Target, a globin-sensor domain-containing protein from a Planctomycetota bacterium: MDQLSPKARFDALASVLQFQSAQVDSIRHSINHLLKEVSELVRMVNEAMKSEHAAAVVGDLGGEAREKMQSLLASFIMRTINCNYDEEFCNYAVEVSHADDVPPRLFSMGLTLALDFVAQTLPGQVEDRERLTDMLSAWNRLTSILRELTRK

Starting design, a 75-residue minibinder: SIEEIKQAILAIIDVELEKLLKKVKKKGKEGFTQKEIEDMLKFLSDLFKALADNDMFSESVYTKILELLFILDSQ

In silico complex, binder last:
């Protein structure tokens, strides 16, 4: 697994976790519901970064480092919801997460917060129980794949 | 076409967001009043929702809105 290209690793994980075109469609169909509430995701991330314990988890982030992390998270989130998990995306995901100045637990924490935001938001937006289940399952599989892909 | 009009609007919004992002980064949060920050947060949230409601997606525009929200809401 670790000797494979980022795209090959993504595909192997996607095969094992059954994250295929139908699940990508479920992600795509959930996006407008989530984007309507994106201010809550921003609040959740910023509250986590202000926690007195944040330094123990992600390191001490001063002003310039904090702005860099905010820019990275914004870009990563938007590229993830673009729903194109090609070689370029997979290379990008590994490159940004493995940069020397990026804390090793930042992406794991960020992906966990994103999944929590999805789980808290979609039930109020999506009334069809089967569609809701498919969306939540797809997001769980996607965040699991990305957590493993971005792991240092 | 409708799609061409949407992309033209997104391009205009992208330019205006770039100007705002540069201004916010240059001045920092301390360079704005609390009311100015609240007005910007409301504008950005409303814009994000309007674009999502109208299926107007642009990675560049959405990234700038999200980055501005992270900066302005970080207190």
């Amino acid at each position: 697994m670790d000797q494979l290209s980022p795209k090959a690793r993504f595909d192997a994980l996607a095969s094992v976790l059954q994250f295929q075109s139908a699940q990508v469609d479920s992600i795509r169909h959930s996006i407008n519901h989530l984007l309507k509430e994106v201010s809550e995701l921003v609040r959740m991330v910023n509250e986590a970064m202000k926690s007195e314990h944040a330094a123990a988890v992600v390191g001490d982030l001063g002003g310039e480092a904090r702005e860099k992390m905010q820019s990275l998270l914004a870009s990563f989130i938007m590229r993830t919801i673009n729903c194109n998990y090609d070689e370029e995306f997979c290379n990008y995901a590994v490159e940004v997460s493995h940069a020397d100045d990026v804390p090793p637990r930042l992406f794991s924490m960020g992906l966990t917060l994103a999944l929590d935001f999805v789980a808290q938001t979609l039930p109020g937006q999506v009334e069809d129980r089967e569609r809701l289940t498919d969306m939540l399952s797809a997001w769980n599989r996607l965040t699991s794949i990305l957590r493993e892909l971005t792991r240092k | 076409s409708i799609e061409e009009i949407k992309q033209a609007i997104l391009a205009i919004i992208d330019v205006e967001l770039e100007k705002l992002l540069k201004k916010v980064k240059k001045k920092g949060k301390e360079g704005f009043t609390q009311k100015e920050i609240e007005d910007m947060l409301k504008f950005l949230s409303d814009l994000f929702k309007a674009l999502a409601d109208n299926d107007m997606f642009s990675e560049s525009v959405y990234t700038k809105i999200l980055e501005l929200l992270f900066i302005l809401d970080s207190q």

The site comprised two helical stretches of the target, roughly Asn32 to Asn46 and Gln70 to Asn82. Nonpolar side chains, including Leu35, Val38, Val42, Ile77 and Met78, lay among polar ones such as Lys36, Ser39 and Ser71. The binder covered this surface with its second and third helices and the loop between them. Every structure and outcome described here was computed, and none was measured. Each trial made substitutions in the best binder so far, called the template.

Trial 1 combined Phe48→Met and Phe57→Tyr. Phe48, in the binder's second helix, had rested on target Leu35 and Val38, and Phe57, in the loop, on target Met78, Ile81 and Asn82. With both substitutions in place, the binder was predicted to outbind the starting design, and it became the template. Met48 kept the same partners, while Tyr57 kept only Met78. Binder Leu66 also reached target Val38, and binder Phe70 reached target Leu73. A flexible methionine may have let the helices settle closer, but neither substitution was tested alone.

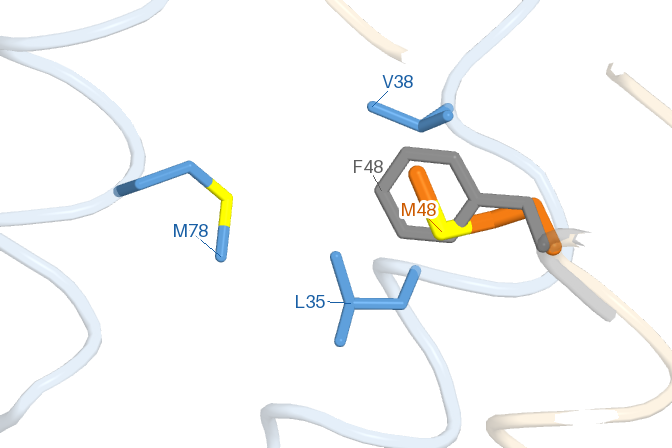
Phe48→Met, with the old side chain in gray, the new one in orange, and target Leu35, Val38 and Met78 in blue. Dashes in these pictures mark polar contacts in a single prediction; the text follows the consensus of the predictions, so the two can differ.

Trial 2 made Met48→Trp, replacing the methionine that lay against target Leu35 and Val38. In the modelled complex, this was a strongly affinity-reducing change. Tryptophan still touched both residues and hydrogen-bonded to the Leu35 backbone, but binder Ser45 lost its hydrogen bond to target Ser39, and binder Lys49 and Asp53 lost their hold on target Lys36. The bulky indole probably pushed the second helix out of position.

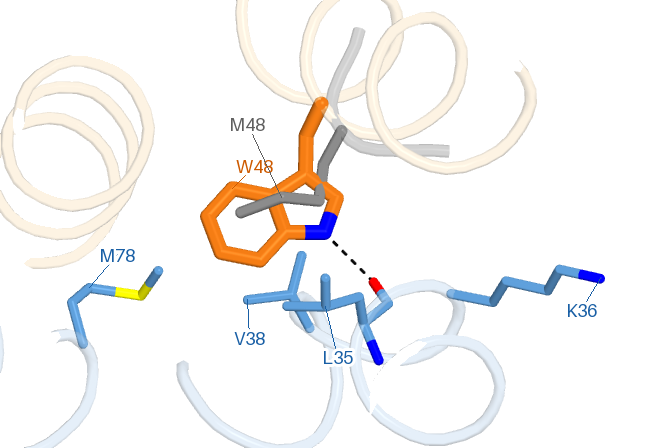
Met48→Trp beside target Leu35, Lys36, Val38 and Met78.

Trial 3 paired Ile71→Leu with Asp73→Asn in the third helix. Ile71 had only grazed target Gln70, and Asp73 had made marginal contact with target Val42, Arg43, Asn46 and Lys50. Together, the changes decreased the binder's predicted affinity. Leu71 leaned on target Glu67, and Asn73 met target Val42 and Asn46, with a backbone hydrogen bond to the latter. These added contacts did not explain the decline, though losing a negative charge near target Arg43 and Lys50 may have contributed.

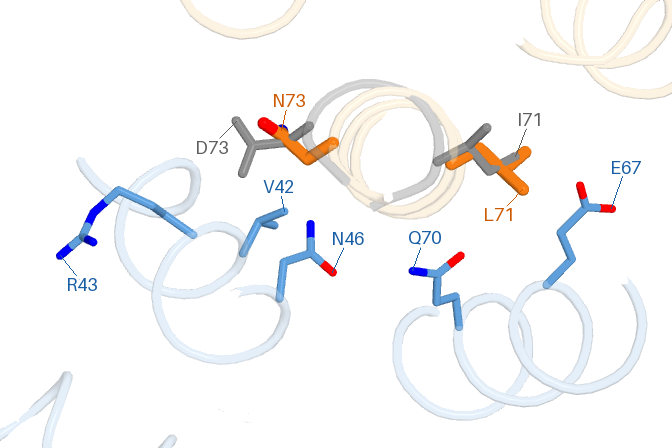
Ile71→Leu and Asp73→Asn with target Val42, Arg43, Asn46, Glu67 and Gln70.

Trial 4 introduced Ser45→Leu and Phe70→Leu. Ser45, in the second helix, had hydrogen-bonded to target Ser39. Phe70, in the third, had nestled among target Val42, Val45, Gln70, Leu73, Ala74 and Ile77. In the predictions, the pair appeared roughly neutral, and it was not carried forward. Leu45 traded the hydrogen bond for packing. Leu70 kept Val42, Val45 and Gln70, along with the backbone hydrogen bonds to target Asn46 and Gln70. Elsewhere, binder Tyr57 lost target Met78, and binder Leu66 lost target Val38. A smaller nonpolar residue seemed tolerable at position 70, unless Leu45 was masking a cost.

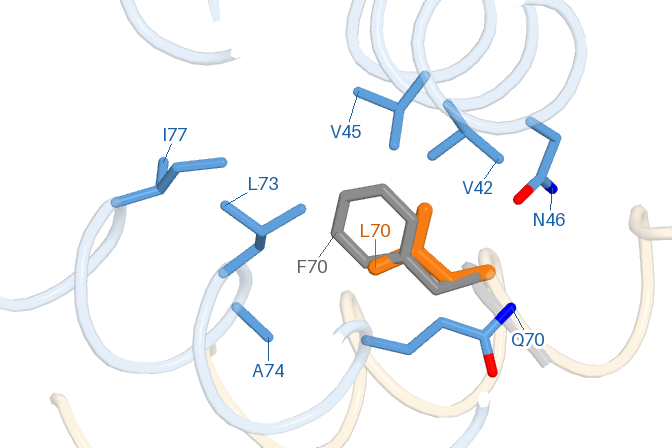
Phe70→Leu among target Val42, Val45, Gln70, Leu73 and Ile77.

Trial 5 tested Ile71→Val alone, shortening a side chain that had just brushed target Gln70. The variant's computed grip on the target loosened. Valine made the same faint contact, so the interface offered no explanation. Both variants that replaced Ile71 had fallen behind, possibly because isoleucine supported the binder's own fold.

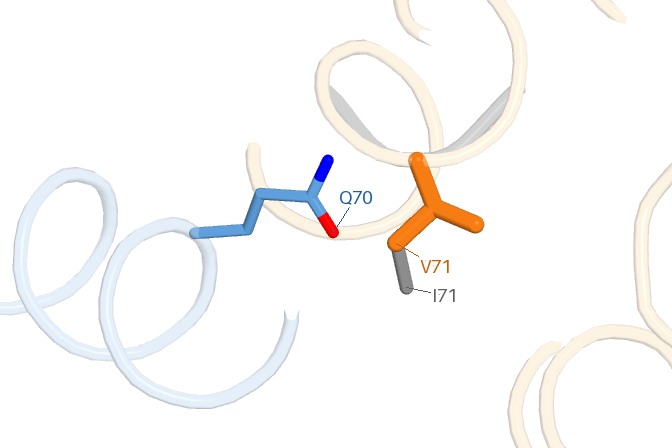
Ile71→Val near target Gln70.

Trial 6 made Leu66→Ile in the third helix, where leucine had sat against target Val38, Ala74, Ile77 and Met78. The calculations indicated that the substitution favored complex formation, and this variant became the template. Isoleucine kept all of those partners. Binder Tyr57 and Glu59 gained hydrogen bonds to target Asn82, while binder Ser45 lost its bond to target Ser39. Branching closer to the backbone may have subtly reseated the helix on this nonpolar patch and improved the fit near the loop.

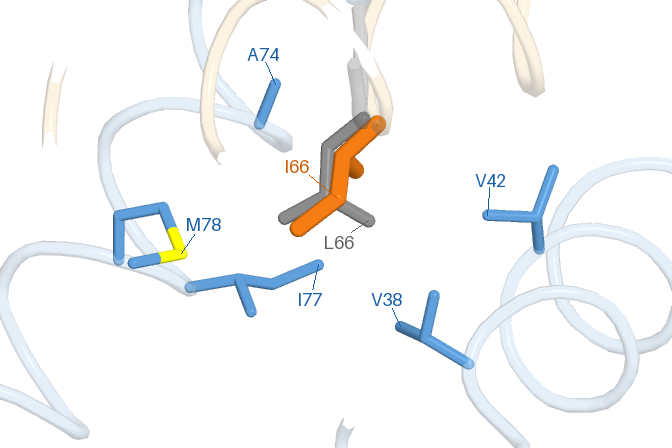
Leu66→Ile with target Val38, Val42, Ala74, Ile77 and Met78.

Trial 7 combined Phe70→His and Gln75→Tyr. In the template, Phe70 lay among target Val42, Val45, Gln70, Leu73 and Ile77, while Gln75, the binder's last residue, scarcely reached target Lys50. With these substitutions, the binder was predicted to fall far short of the template. No reliable bound arrangement emerged, so new contacts could not be assigned. The likeliest cause was the polar histidine ring, which would give up water on entering a largely nonpolar pocket.

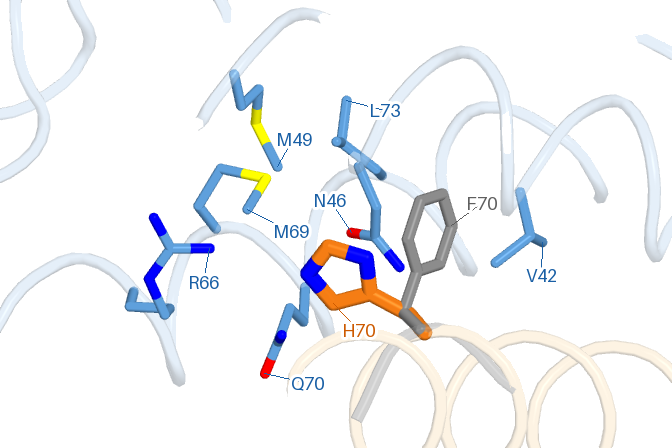
Phe70→His laid onto the template's pose, with target Val42, Asn46, Met49, Gln70 and Leu73.

Trial 8 paired Phe70→His with Gln75→Glu, again replacing the ring beside target Val42 and Leu73 and the glutamine near target Lys50. For the modelled complex, this was a severely affinity-reducing combination. Once more the binder could not be placed with confidence, although glutamate might have complemented the lysine. Similar results with such different residues at position 75 pointed toward histidine as the cause, though it was never tested alone.

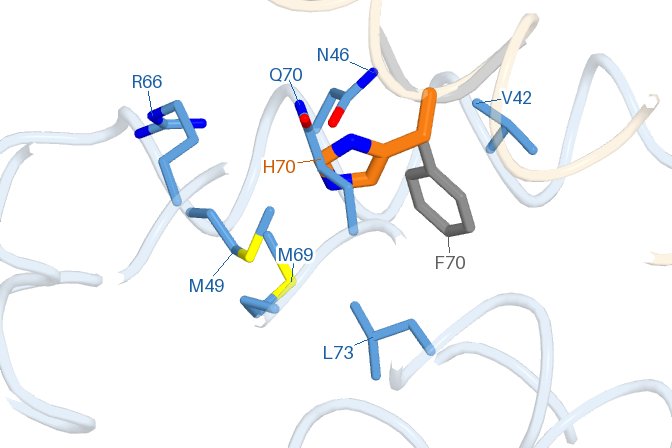
Phe70→His superimposed on the template's pose, near target Val42, Met49, Arg66, Met69 and Leu73.

Trial 9 made Ala52→Val in the second helix. Alanine had touched target Asn32 and Lys36 and formed a backbone hydrogen bond with Asn32. The change greatly increased the binder's predicted affinity and was carried into the template. Valine packed against the same residues without that bond. Binder Asp55 also lost its hydrogen bond to target Asn32, while binder Glu59 gained contact with target Met78. The extra methyl groups probably filled space beside Asn32 and the hydrocarbon stem of Lys36, outweighing the lost polar interactions.

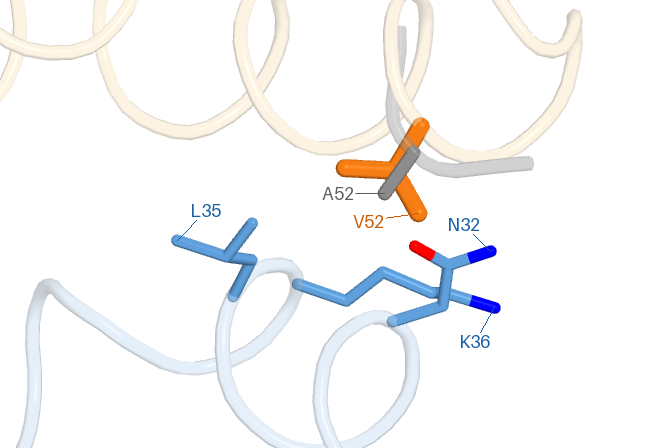
Ala52→Val beside target Asn32, Leu35 and Lys36.

Trial 10 brought together Tyr62→Phe and Gln75→Asp. Tyr62, in the third helix, had rested on target Leu35 and Met78, and Gln75 had skimmed target Lys50. By computation, the pair appeared neutral, leaving the template unchanged. Phe62 kept the tyrosine's partners, and Asp75 settled against Lys50. Binder Val52 gained target Leu35, but binder Asp73 lost a hydrogen bond to target Asn46. The ring at position 62 seemed to matter more than its hydroxyl.

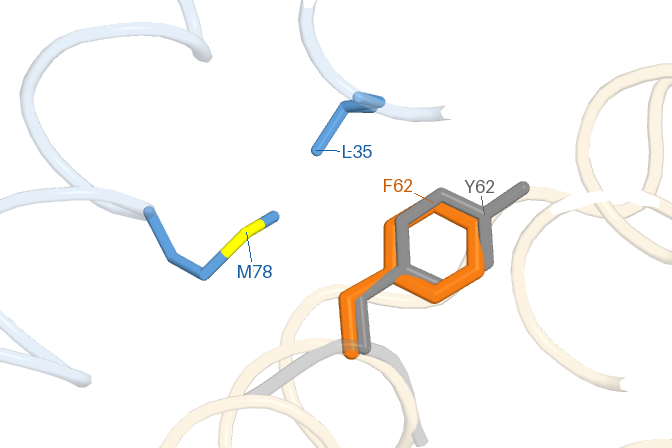
Tyr62→Phe with target Leu35 and Met78.

Trial 11 made Lys27→Leu in the first helix, where lysine had no consistent contact with the target. The predicted grip neither tightened nor loosened appreciably. Leucine found no lasting partner either, which probably explained why exchanging a charge for a nonpolar group mattered so little.

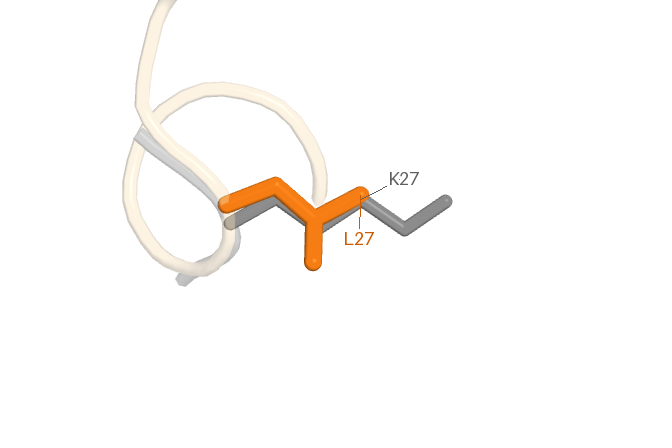
Lys27→Leu, with no target residue close enough to be drawn.

Trial 12 combined Asp39→Glu and Lys49→Arg in the second helix. Binder Asp39 had no regular target partner, whereas Lys49 lay against target Lys36. The calculations indicated that the pair was about neutral toward complex formation, and the template was retained. Glu39 stayed unengaged. Arg49 kept the packing, hydrogen-bonded to the Lys36 backbone and formed a salt bridge with target Glu37. These polar contacts may only have repaid the cost of displacing water and ordering a long side chain.

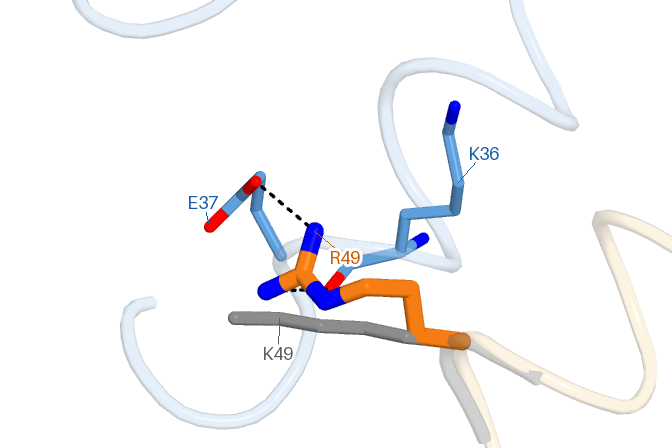
Lys49→Arg beside target Lys36 and Glu37.

Trial 13 joined Lys27→Leu to Ser45→Asp. Lys27 lay off the interface, and Ser45 by now only grazed target Ser39. With both in place, the modelled binder appeared to match the template, and neither was kept. Leu27 again had no steady partner, while Asp45 hydrogen-bonded to Ser39. Binder Lys49 gained a bond to the backbone of target Lys36, and binder Gln75 came to rest on target Lys50. Water could probably satisfy these polar groups about as well as their new partners did.

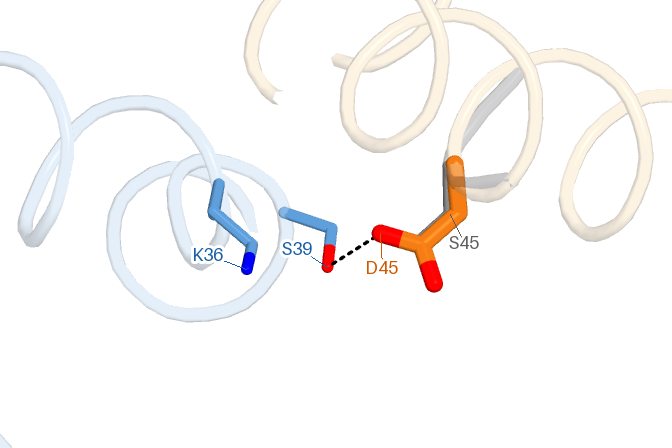
Ser45→Asp with target Lys36 and Ser39.

Trial 14 paired Lys35→Glu with Lys49→Arg. Binder Lys35, in the second helix, had made no sustained target contact, and Lys49 had leaned on target Lys36. In the predicted complex, the variant was essentially affinity-neutral, so the template stood. Glu35 remained out of contact, and Arg49 reproduced its bonds to the target's Lys36 backbone and Glu37. This second result in a different pairing suggested that arginine offered little over lysine here.

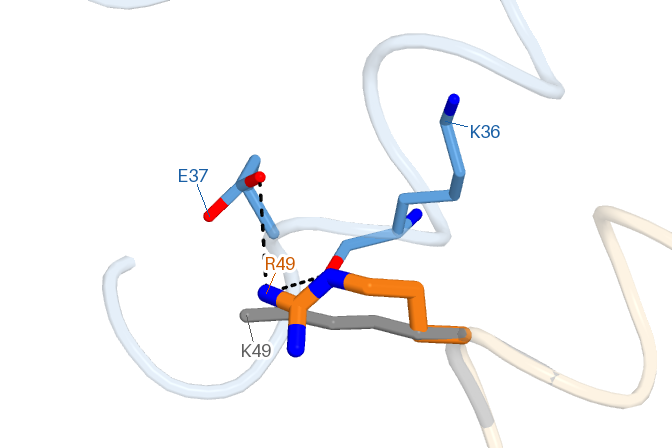
Lys49→Arg near target Lys36 and Glu37.

Trial 15 tested Phe70→Asp alone, replacing the ring surrounded by target Val42, Val45, Gln70, Leu73 and Ile77. The change sharply decreased the binder's computed affinity. The prediction gave no trustworthy placement on the target. Aspartate presumably removed most of the nonpolar packing and presented a charge to a pocket poorly suited to it. That reading also fitted the tolerated leucine and both histidine variants.

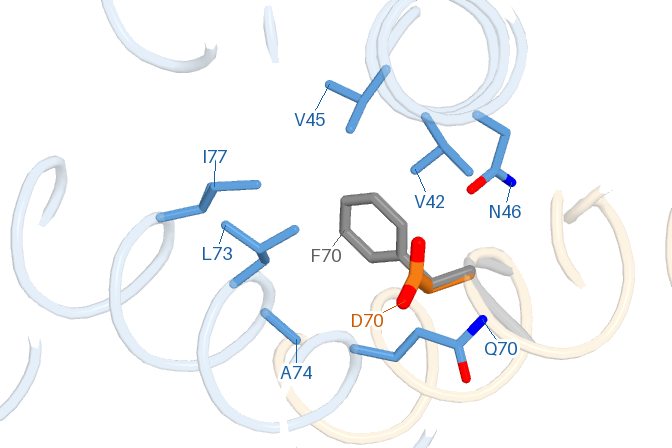
Phe70→Asp laid onto the template's pose, among target Val42, Val45, Gln70, Leu73 and Ile77.

Trial 16 made Leu69→Tyr in the third helix, where leucine had touched target Ser39 and Val42. In the predictions, the substitution appeared to compromise binding. Tyrosine kept both partners and added target Val38, while binder Val52 reached target Leu35 and binder Phe70 reached target Ala74. However, binder Met48 lost target Val38, and binder Glu59 lost target Met78. The larger ring may have crowded out Met48, disturbing packing that already fitted well.

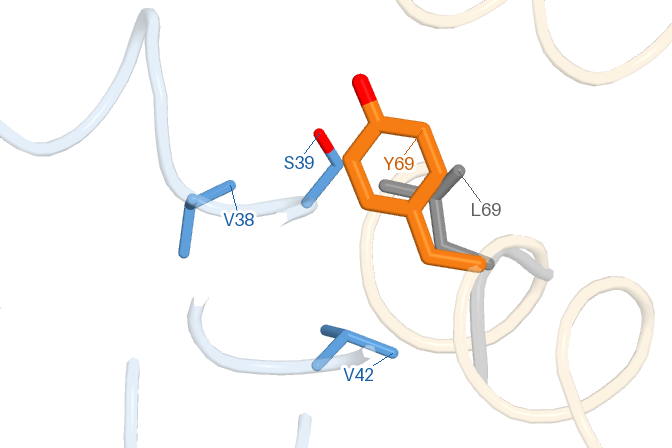
Leu69→Tyr with target Val38, Ser39 and Val42.

The best design overall came from trial 9 and carried Phe48→Met, Ala52→Val, Phe57→Tyr and Leu66→Ile. It was predicted to bind far better than the starting design, and its interface was modelled with confidence.

Final sequence: SIEEIKQAILAIIDVELEKLLKKVKKKGKEGFTQKEIEDMLKFLSDLMKALVDNDMYSESVYTKIIELLFILDSQ

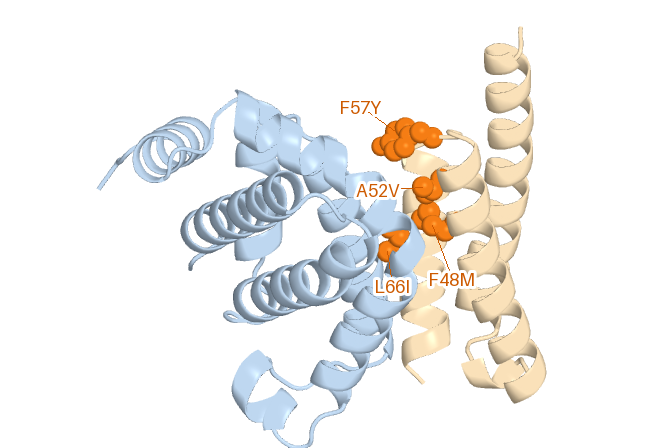
The whole final complex, with the target in pale blue, the binder in pale orange, and side chains that differ from the start as orange spheres.

For this target, the predictions favored closely fitted nonpolar side chains on the binder's second and third helices. The clearest preferences were valine at 52, against target Asn32 and Lys36, and isoleucine at 66, on the patch around target Ile77 and Met78. Binder position 70 called for a hydrophobic residue, phenylalanine or possibly leucine. Methionine at 48 together with tyrosine at 57, an aromatic ring at 62, leucine at 69 and isoleucine at 71 completed the favored set. Extra polar bonds from binder positions 45 and 49 brought no evident predicted gain, and neither did the substitutions off the interface. The predictions argued against oversized rings at 48 and 69, and strongly against polar or charged side chains at 70.